Researcher: A proline sits in a loop between a helix and a strand at this site on PurS, a phosphoribosylformylglycinamidine synthase subunit from Chloroflexota.

The target is: MTRKDGKTKGQEPGKKEKGQKAKHEQGAEAPREFLARVYVSLKPTVNDPEGLAIANALGSLGFGTVQGVRSGKYFQVRLAAEDAKAAAEQVDQMCSRLLANPVIETYEFELEKAR

The starting minibinder, 66 residues long, is: SRYEISPDGDHVRGRPQSTMAQQYAGMSDEEIIEARNVRADAYGYSPEERKYNLDEAREHIRKRNQ

How do they meet?

Modeller: That proline, the target's Pro102, lies against the binder's first helix, while the binder's second strand pairs with the target's backbone at Phe109 and Leu111. All structures and outcomes here are computed predictions, not measurements.

Researcher: Each swap is in the binder, and its contact partners are target residues. The starting design is the current lead. Its Arg2 forms a salt bridge with Asp92 and a hydrogen bond to Tyr107, and Ser18 rests on Thr106. Should Arg2Tyr with Ser18Glu bind worse?

Modeller: Yes, it is predicted to be far worse, with no reliable bound arrangement. Tyrosine cannot keep the salt bridge, but either loop swap could be responsible.

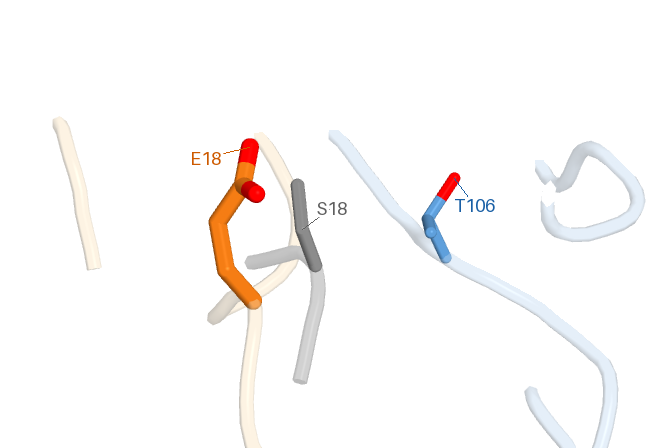
Ser18Glu overlaid on the earlier pose near Thr106, with the old side chain gray, the new one orange and target residues blue. The close-ups each come from a single predicted structure, whose polar contacts are dashed; the text counts only contacts that most of the models share.

Researcher: In the binder's first strand, Tyr3 touches Ala88 and Ile5 touches Lys85. What is the expected effect of Tyr3Phe with Ile5Val?

Modeller: It is expected to diminish binding. The mutant's placement is uncertain; trimming a hydroxyl and a carbon may loosen the fit against the target's helix.

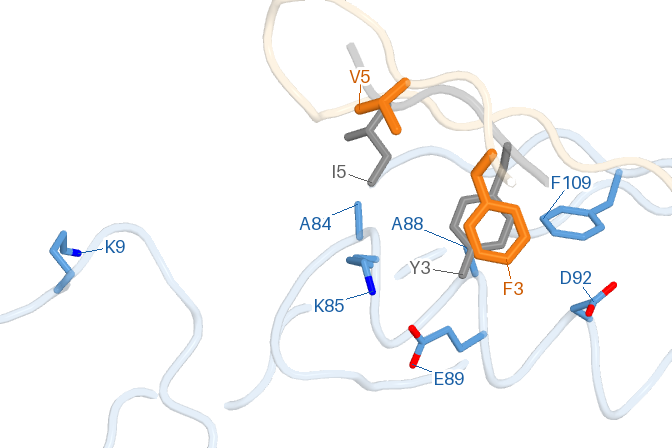
Tyr3Phe and Ile5Val with target Lys85, Ala88 and Asp92.

Researcher: Thr19, in a loop, only grazes Lys43. Would Thr19Val strengthen the grip?

Modeller: No, the predicted grip is far weaker, and no clear complex emerges. So slight a contact does not explain this. Perhaps threonine's hydroxyl helps shape the binder's loop.

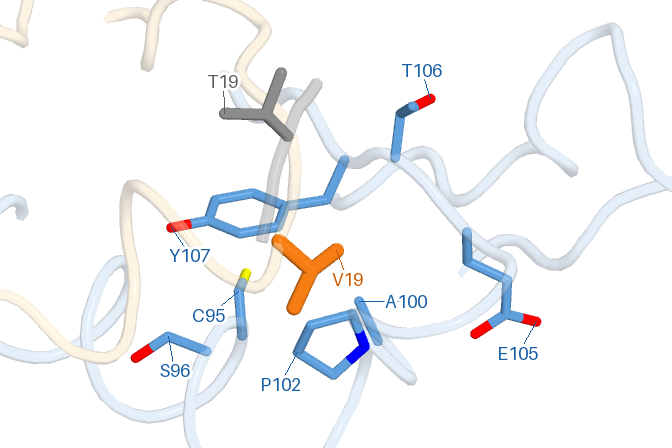
Thr19Val overlaid on the earlier pose, with target Pro102, Glu105 and Thr106.

Researcher: Arg39, in the second helix, hydrogen-bonds to the backbone of Leu98 and Ala100 and lies against Leu98 and Asn101. It also pairs with Glu105, close to the positive Lys73. Should Arg39Lys bind worse than the current lead?

Modeller: Yes, far worse in the prediction, with no dependable placement. Lysine keeps the charge, so the site probably needs arginine's flat guanidinium group, which can donate hydrogen bonds in several directions.

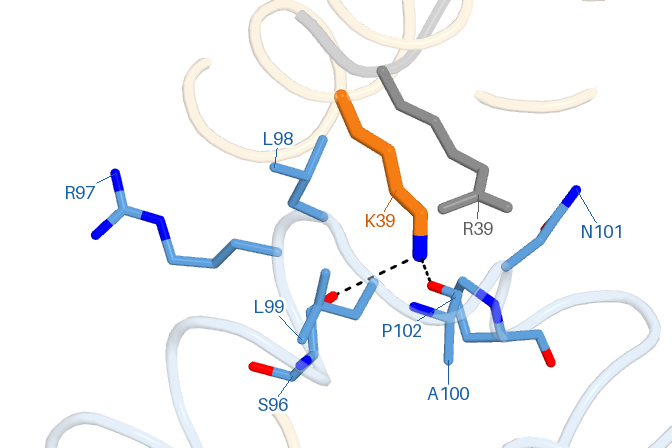
Arg39Lys with target Leu98, Ala100 and Asn101.

Researcher: Arg2 engages Asp92 and Tyr107, and His11, in the second strand, leans on Glu112. What should Arg2Glu with His11Lys do?

Modeller: The pair is expected to reduce binding, and its contacts are unresolved. Glutamate may repel the target's Asp92, though its effect cannot be separated from the lysine's.

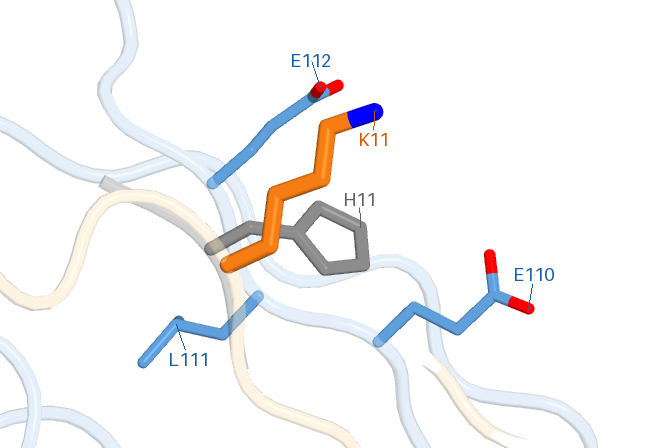
His11Lys with target Glu110, Leu111 and Glu112.

Researcher: Ala42, in the second helix, just brushes Leu98. Would Ala42Phe tighten the hold?

Modeller: No, the modelled hold weakens, and the binder's position is unclear. A ring could suit a neighbouring leucine, but there may be too little room here.

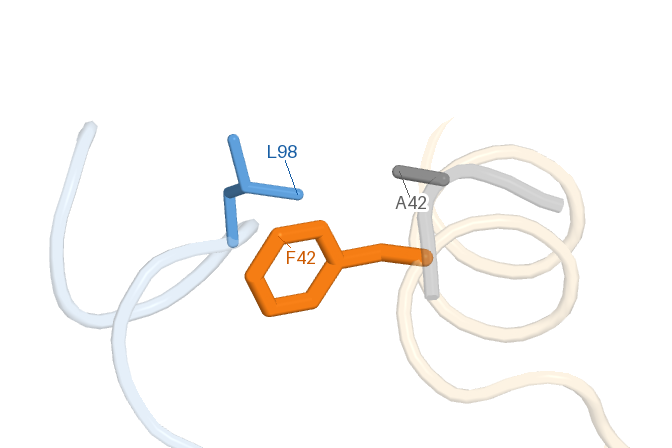
Ala42Phe with target Leu98.

Researcher: With His11 against Glu112 and Ala42 at the edge of Leu98, should His11Tyr plus Ala42Trp bind worse?

Modeller: Yes, it is predicted to trail the current lead, without a convincing fit. Crowding at position 42 would account for both rings tried there, although the tyrosine may contribute.

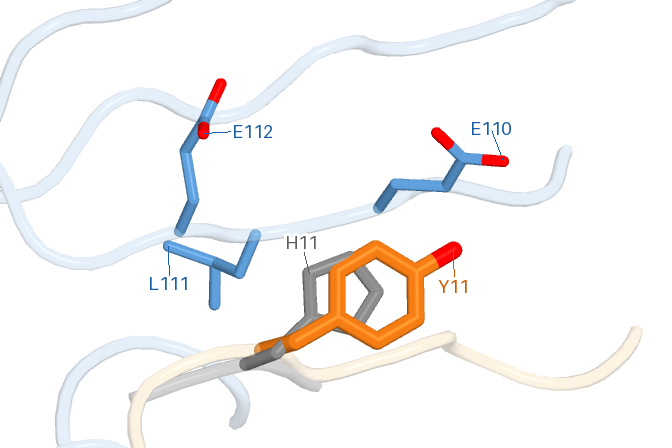
His11Tyr with target Glu110, Leu111 and Glu112.

Researcher: Back at Thr19, which hardly reaches Lys43, what is expected of Thr19Tyr?

Modeller: Binding is expected to fall, and the new contacts cannot be assigned. Taken with valine, this suggests the loop prefers a side chain that is both small and polar.

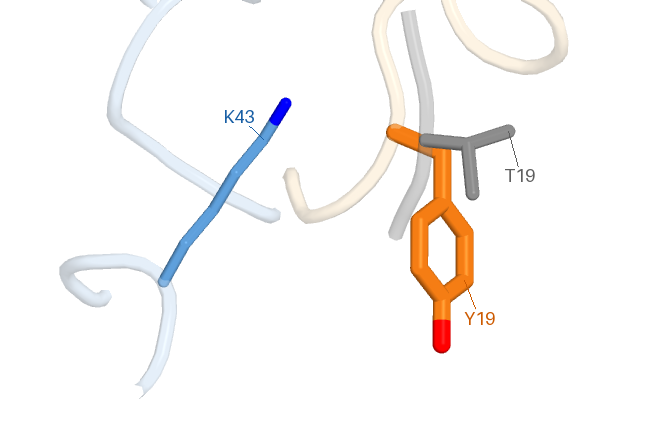
Thr19Tyr overlaid on the earlier pose, with target Lys43.

Researcher: Val12 lies against Leu111 and pairs with its backbone, while Met20, in the first helix, covers Pro102 and Val103. Would Val12Phe with Met20Val strengthen binding?

Modeller: No, predicted binding weakens, with no settled arrangement. Both positions stay hydrophobic, so shape may matter: phenylalanine could crowd the strand, or valine fall short of the target's loop.

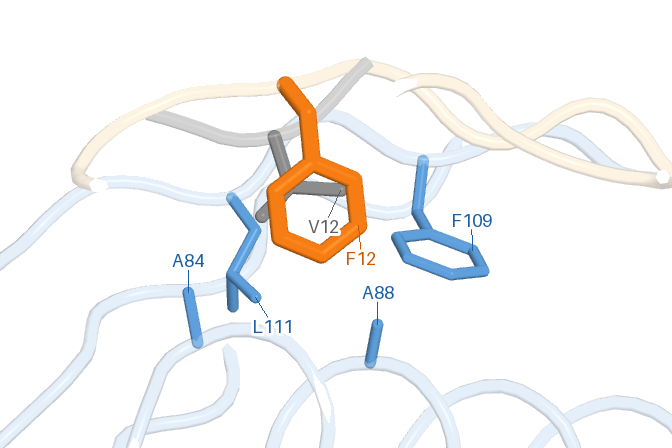
Val12Phe with target Ala84, Phe109 and Leu111.

Researcher: The loop residue Gln17 rests on Tyr107, and their backbones share a hydrogen bond. Should Gln17Asn bind worse?

Modeller: Yes, it is computed to be worse, and its docking is doubtful. Asparagine retains the amide but is a carbon shorter, which may cost contact with the target's ring.

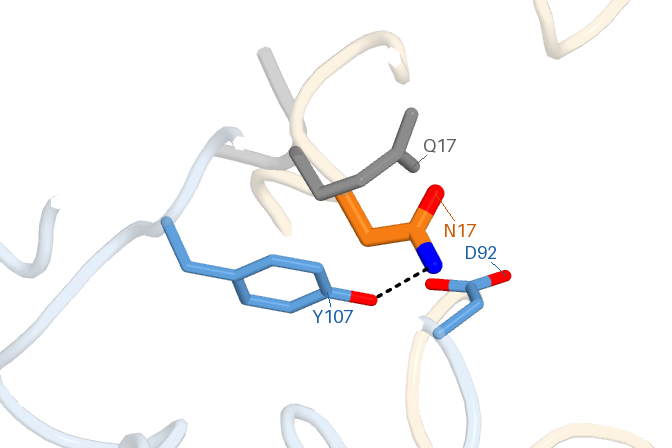
Gln17Asn with target Asp92 and Tyr107.

Researcher: Arg2 holds Asp92 and Tyr107, and Pro16 sits against Glu108. What effect should Arg2Gly with Pro16Val have?

Modeller: Weaker binding is expected, with no trustworthy view of the complex. Glycine removes the charged side chain, and both swaps may make their loops more flexible. Neither is tested alone.

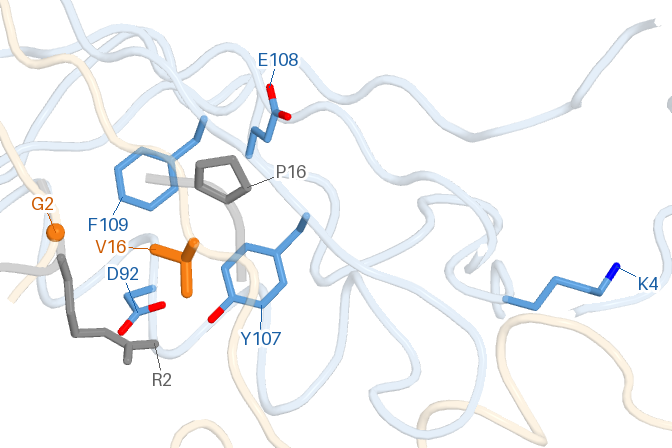
Pro16Val and Arg2Gly with target Asp92, Tyr107 and Glu108.

Researcher: Would Gln17Glu, at the residue that lies along Tyr107, improve the grip?

Modeller: No, it is predicted to loosen it, leaving the placement uncertain. Glutamate keeps the length but adds a charge that the target's Asp92 may repel. Both reach and neutrality seem useful here.

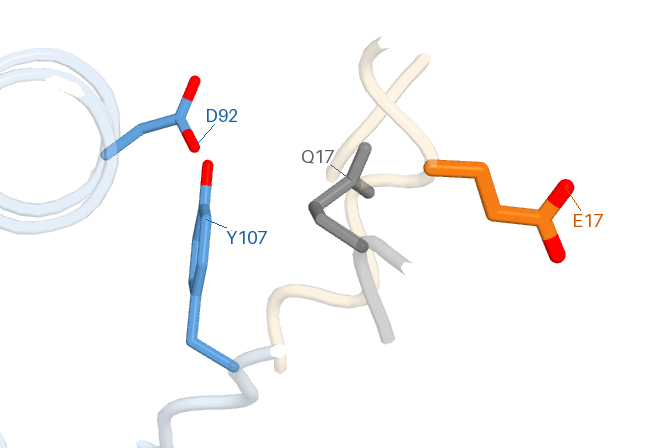
Gln17Glu with target Asp92 and Tyr107.

Researcher: Arg36, in the second helix, hydrogen-bonds to Asn101. Should Arg36Gln bind worse than the current lead?

Modeller: No, it is predicted to bind far better, and it becomes the current lead. Glutamine keeps the bond to Asn101. The binder's Tyr3 gains contact with Glu89 and Asp92, including a hydrogen bond to the latter, while its Arg2 loses the bond to Tyr107. Its Arg39 gives up both the Glu105 salt bridge and the unfavorable approach to Lys73. A neutral amide at position 36 may help the nearby Arg39 settle against the target's loop.

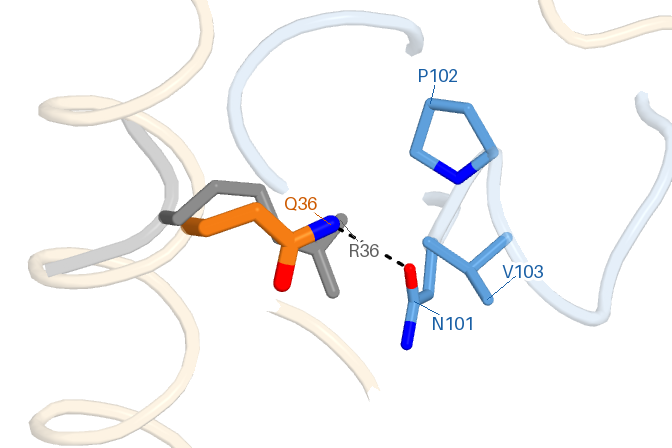
Arg36Gln with target Asn101, Pro102 and Val103.

Researcher: Asn53, in the third helix, also hydrogen-bonds to Asn101. What is the expected effect of adding Asn53His?

Modeller: It is expected to diminish binding. Histidine loses that bond and touches Ile104 instead, while the binder's Tyr45 picks up a bond to Asn101. The small polar ring apparently buries too little surface to repay the loss.

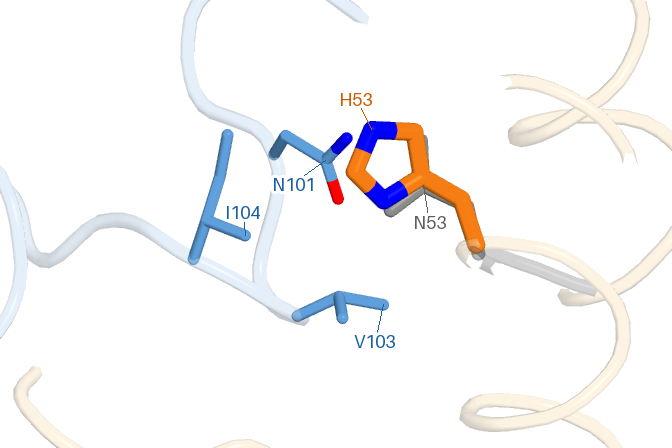
Asn53His with target Asn101, Val103 and Ile104.

Researcher: In the current lead, Ser18 only skims Lys43, Glu105 and Thr106, and Asn53 still bonds to Asn101. Would Ser18Asp with Asn53Phe strengthen the grip?

Modeller: Yes, predicted binding strengthens, and both swaps join Arg36Gln in the current lead. Asp18 remains peripheral, whereas Phe53 lies across Asn101, Val103 and Ile104. Elsewhere in the binder, Arg2 regains its bond to Tyr107, Met27 reaches Ser96 and Glu31 presses against Arg97, but Tyr3 lets go of Glu89 and Asp92. Phenylalanine plausibly covers the hydrophobic loop better than histidine, though no mutant separates its contribution from the aspartate's.

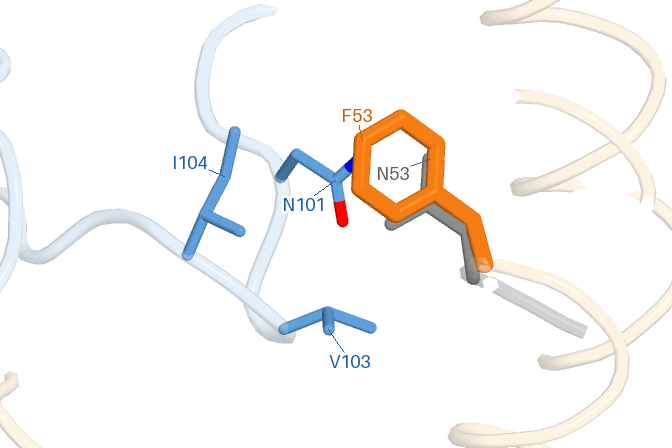
Asn53Phe with target Asn101, Val103 and Ile104.

Researcher: His11 rests on Glu112, and the loop residue Arg15 scarcely meets Tyr107. Should His11Leu with Arg15His bind worse?

Modeller: No, it is predicted to be about the same, so the current lead stays. Leu11 still touches Glu112, His15 grazes Tyr107 and Glu108, and the binder's Val12 loses contact with Ala84. This stretch may rely more on backbone pairing than on these two side chains.

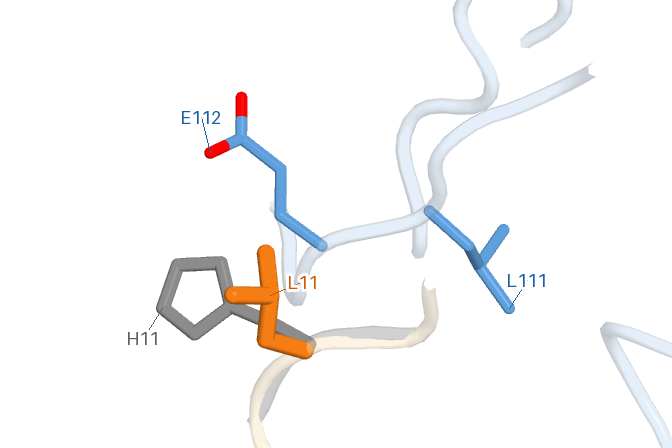
His11Leu with target Leu111 and Glu112.

Researcher: Asp18 lightly contacts Lys43, Glu105 and Thr106, and Met20 covers Pro102 and Val103. What is expected from Asp18His with Met20Tyr?

Modeller: A large drop in binding is expected. His18 rests on Thr106 and Tyr20 keeps methionine's partners, but the binder's Arg39 loses contact with Arg97. Those modest shifts do not fully explain the drop. A rigid ring may fit less well than flexible methionine, or the lost negative charge may matter.

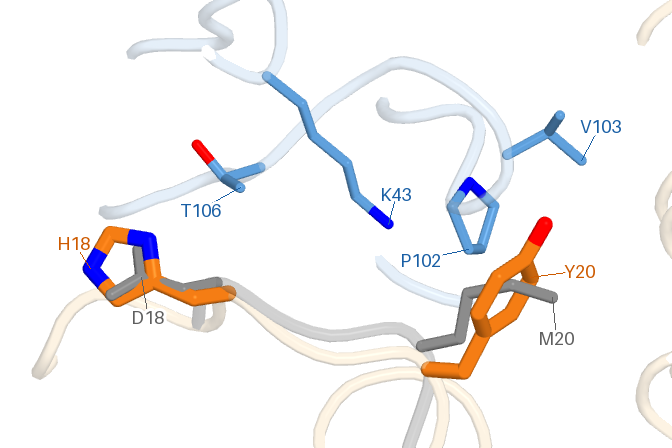
Met20Tyr and Asp18His with target Pro102, Val103 and Thr106.

Researcher: Thr19 now has no consistent target contact, and Ala35, in the second helix, sits against Arg97. Would Thr19Ile with Ala35Arg tighten the hold?

Modeller: No, the computed hold is far weaker, with no well-defined complex. The new arginine could crowd and repel the target's Arg97, while isoleucine again removes the small polar side chain at position 19. Either could be the cause.

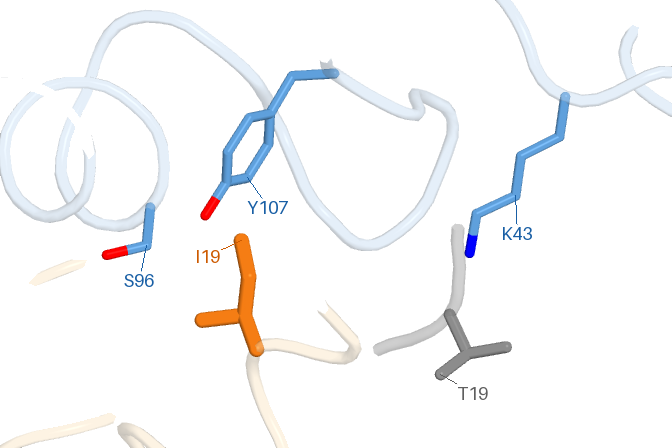
Thr19Ile overlaid on the earlier pose, with target Lys43, Ser96 and Tyr107.

Researcher: Met20 covers Pro102 and Val103. Arg39 now bonds to the backbone of Ser96, Leu98 and Ala100, nestling against Arg97, Leu98, Asn101 and Pro102. Should Met20Tyr with Arg39Asp bind worse?

Modeller: Yes, it is predicted to be far worse and cannot be placed reliably. Short, negative aspartate cannot donate hydrogen bonds to backbone carbonyls, which probably hurts. However, Met20Tyr also appears in another poor mutant and may share the blame.

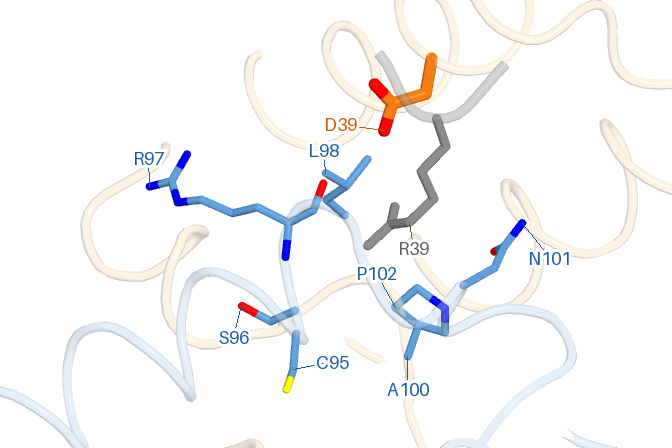
Arg39Asp overlaid on the earlier pose, with target Ser96, Leu98 and Ala100.

Researcher: Which design is best overall?

Modeller: The one carrying Ser18Asp, Arg36Gln and Asn53Phe, which has a confidently modelled interface and is predicted to bind far better than the start.

Its sequence is: SRYEISPDGDHVRGRPQDTMAQQYAGMSDEEIIEAQNVRADAYGYSPEERKYFLDEAREHIRKRNQ

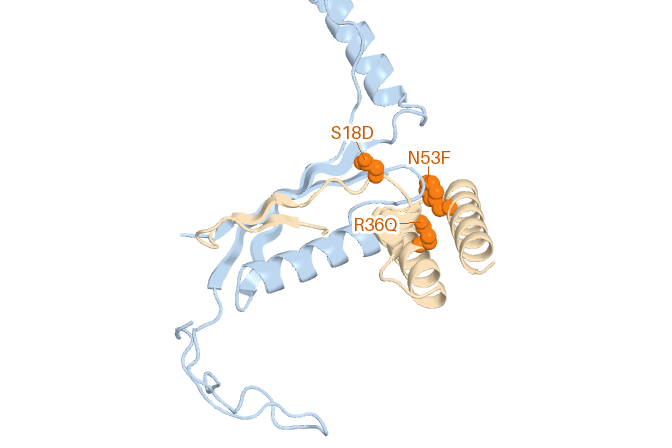
The whole final complex, target pale blue and binder pale orange, with the side chains from Ser18Asp, Arg36Gln and Asn53Phe as orange spheres.

Researcher: What does this target want from a binder?

Modeller: The predictions favor surrounding the target's Pro102 loop with hydrogen bonds and hydrophobic cover. On the binder, that means arginine at 39 for the backbone carbonyls and neutral glutamine at 36 for Asn101. Methionine at 20 covers Pro102 and Val103, and phenylalanine at 53 covers Val103 and Ile104, though its benefit is seen only alongside Asp18.

They also favor keeping the backbone pairing of binder positions 10, 12, 14 and 17 along the target's strand, with glutamine at 17. The binder's Arg2, Asp10 and Glu31 supply opposite charges for the target's Asp92, Lys113 and Arg97, respectively, while positions 11 and 15 allow some variation.

The predictions argue against replacing the binder's Arg39, even with lysine, shortening Gln17 or making it acidic, putting a large ring at 42, or exchanging Thr19 for a hydrophobic or aromatic residue, however little it touches the target.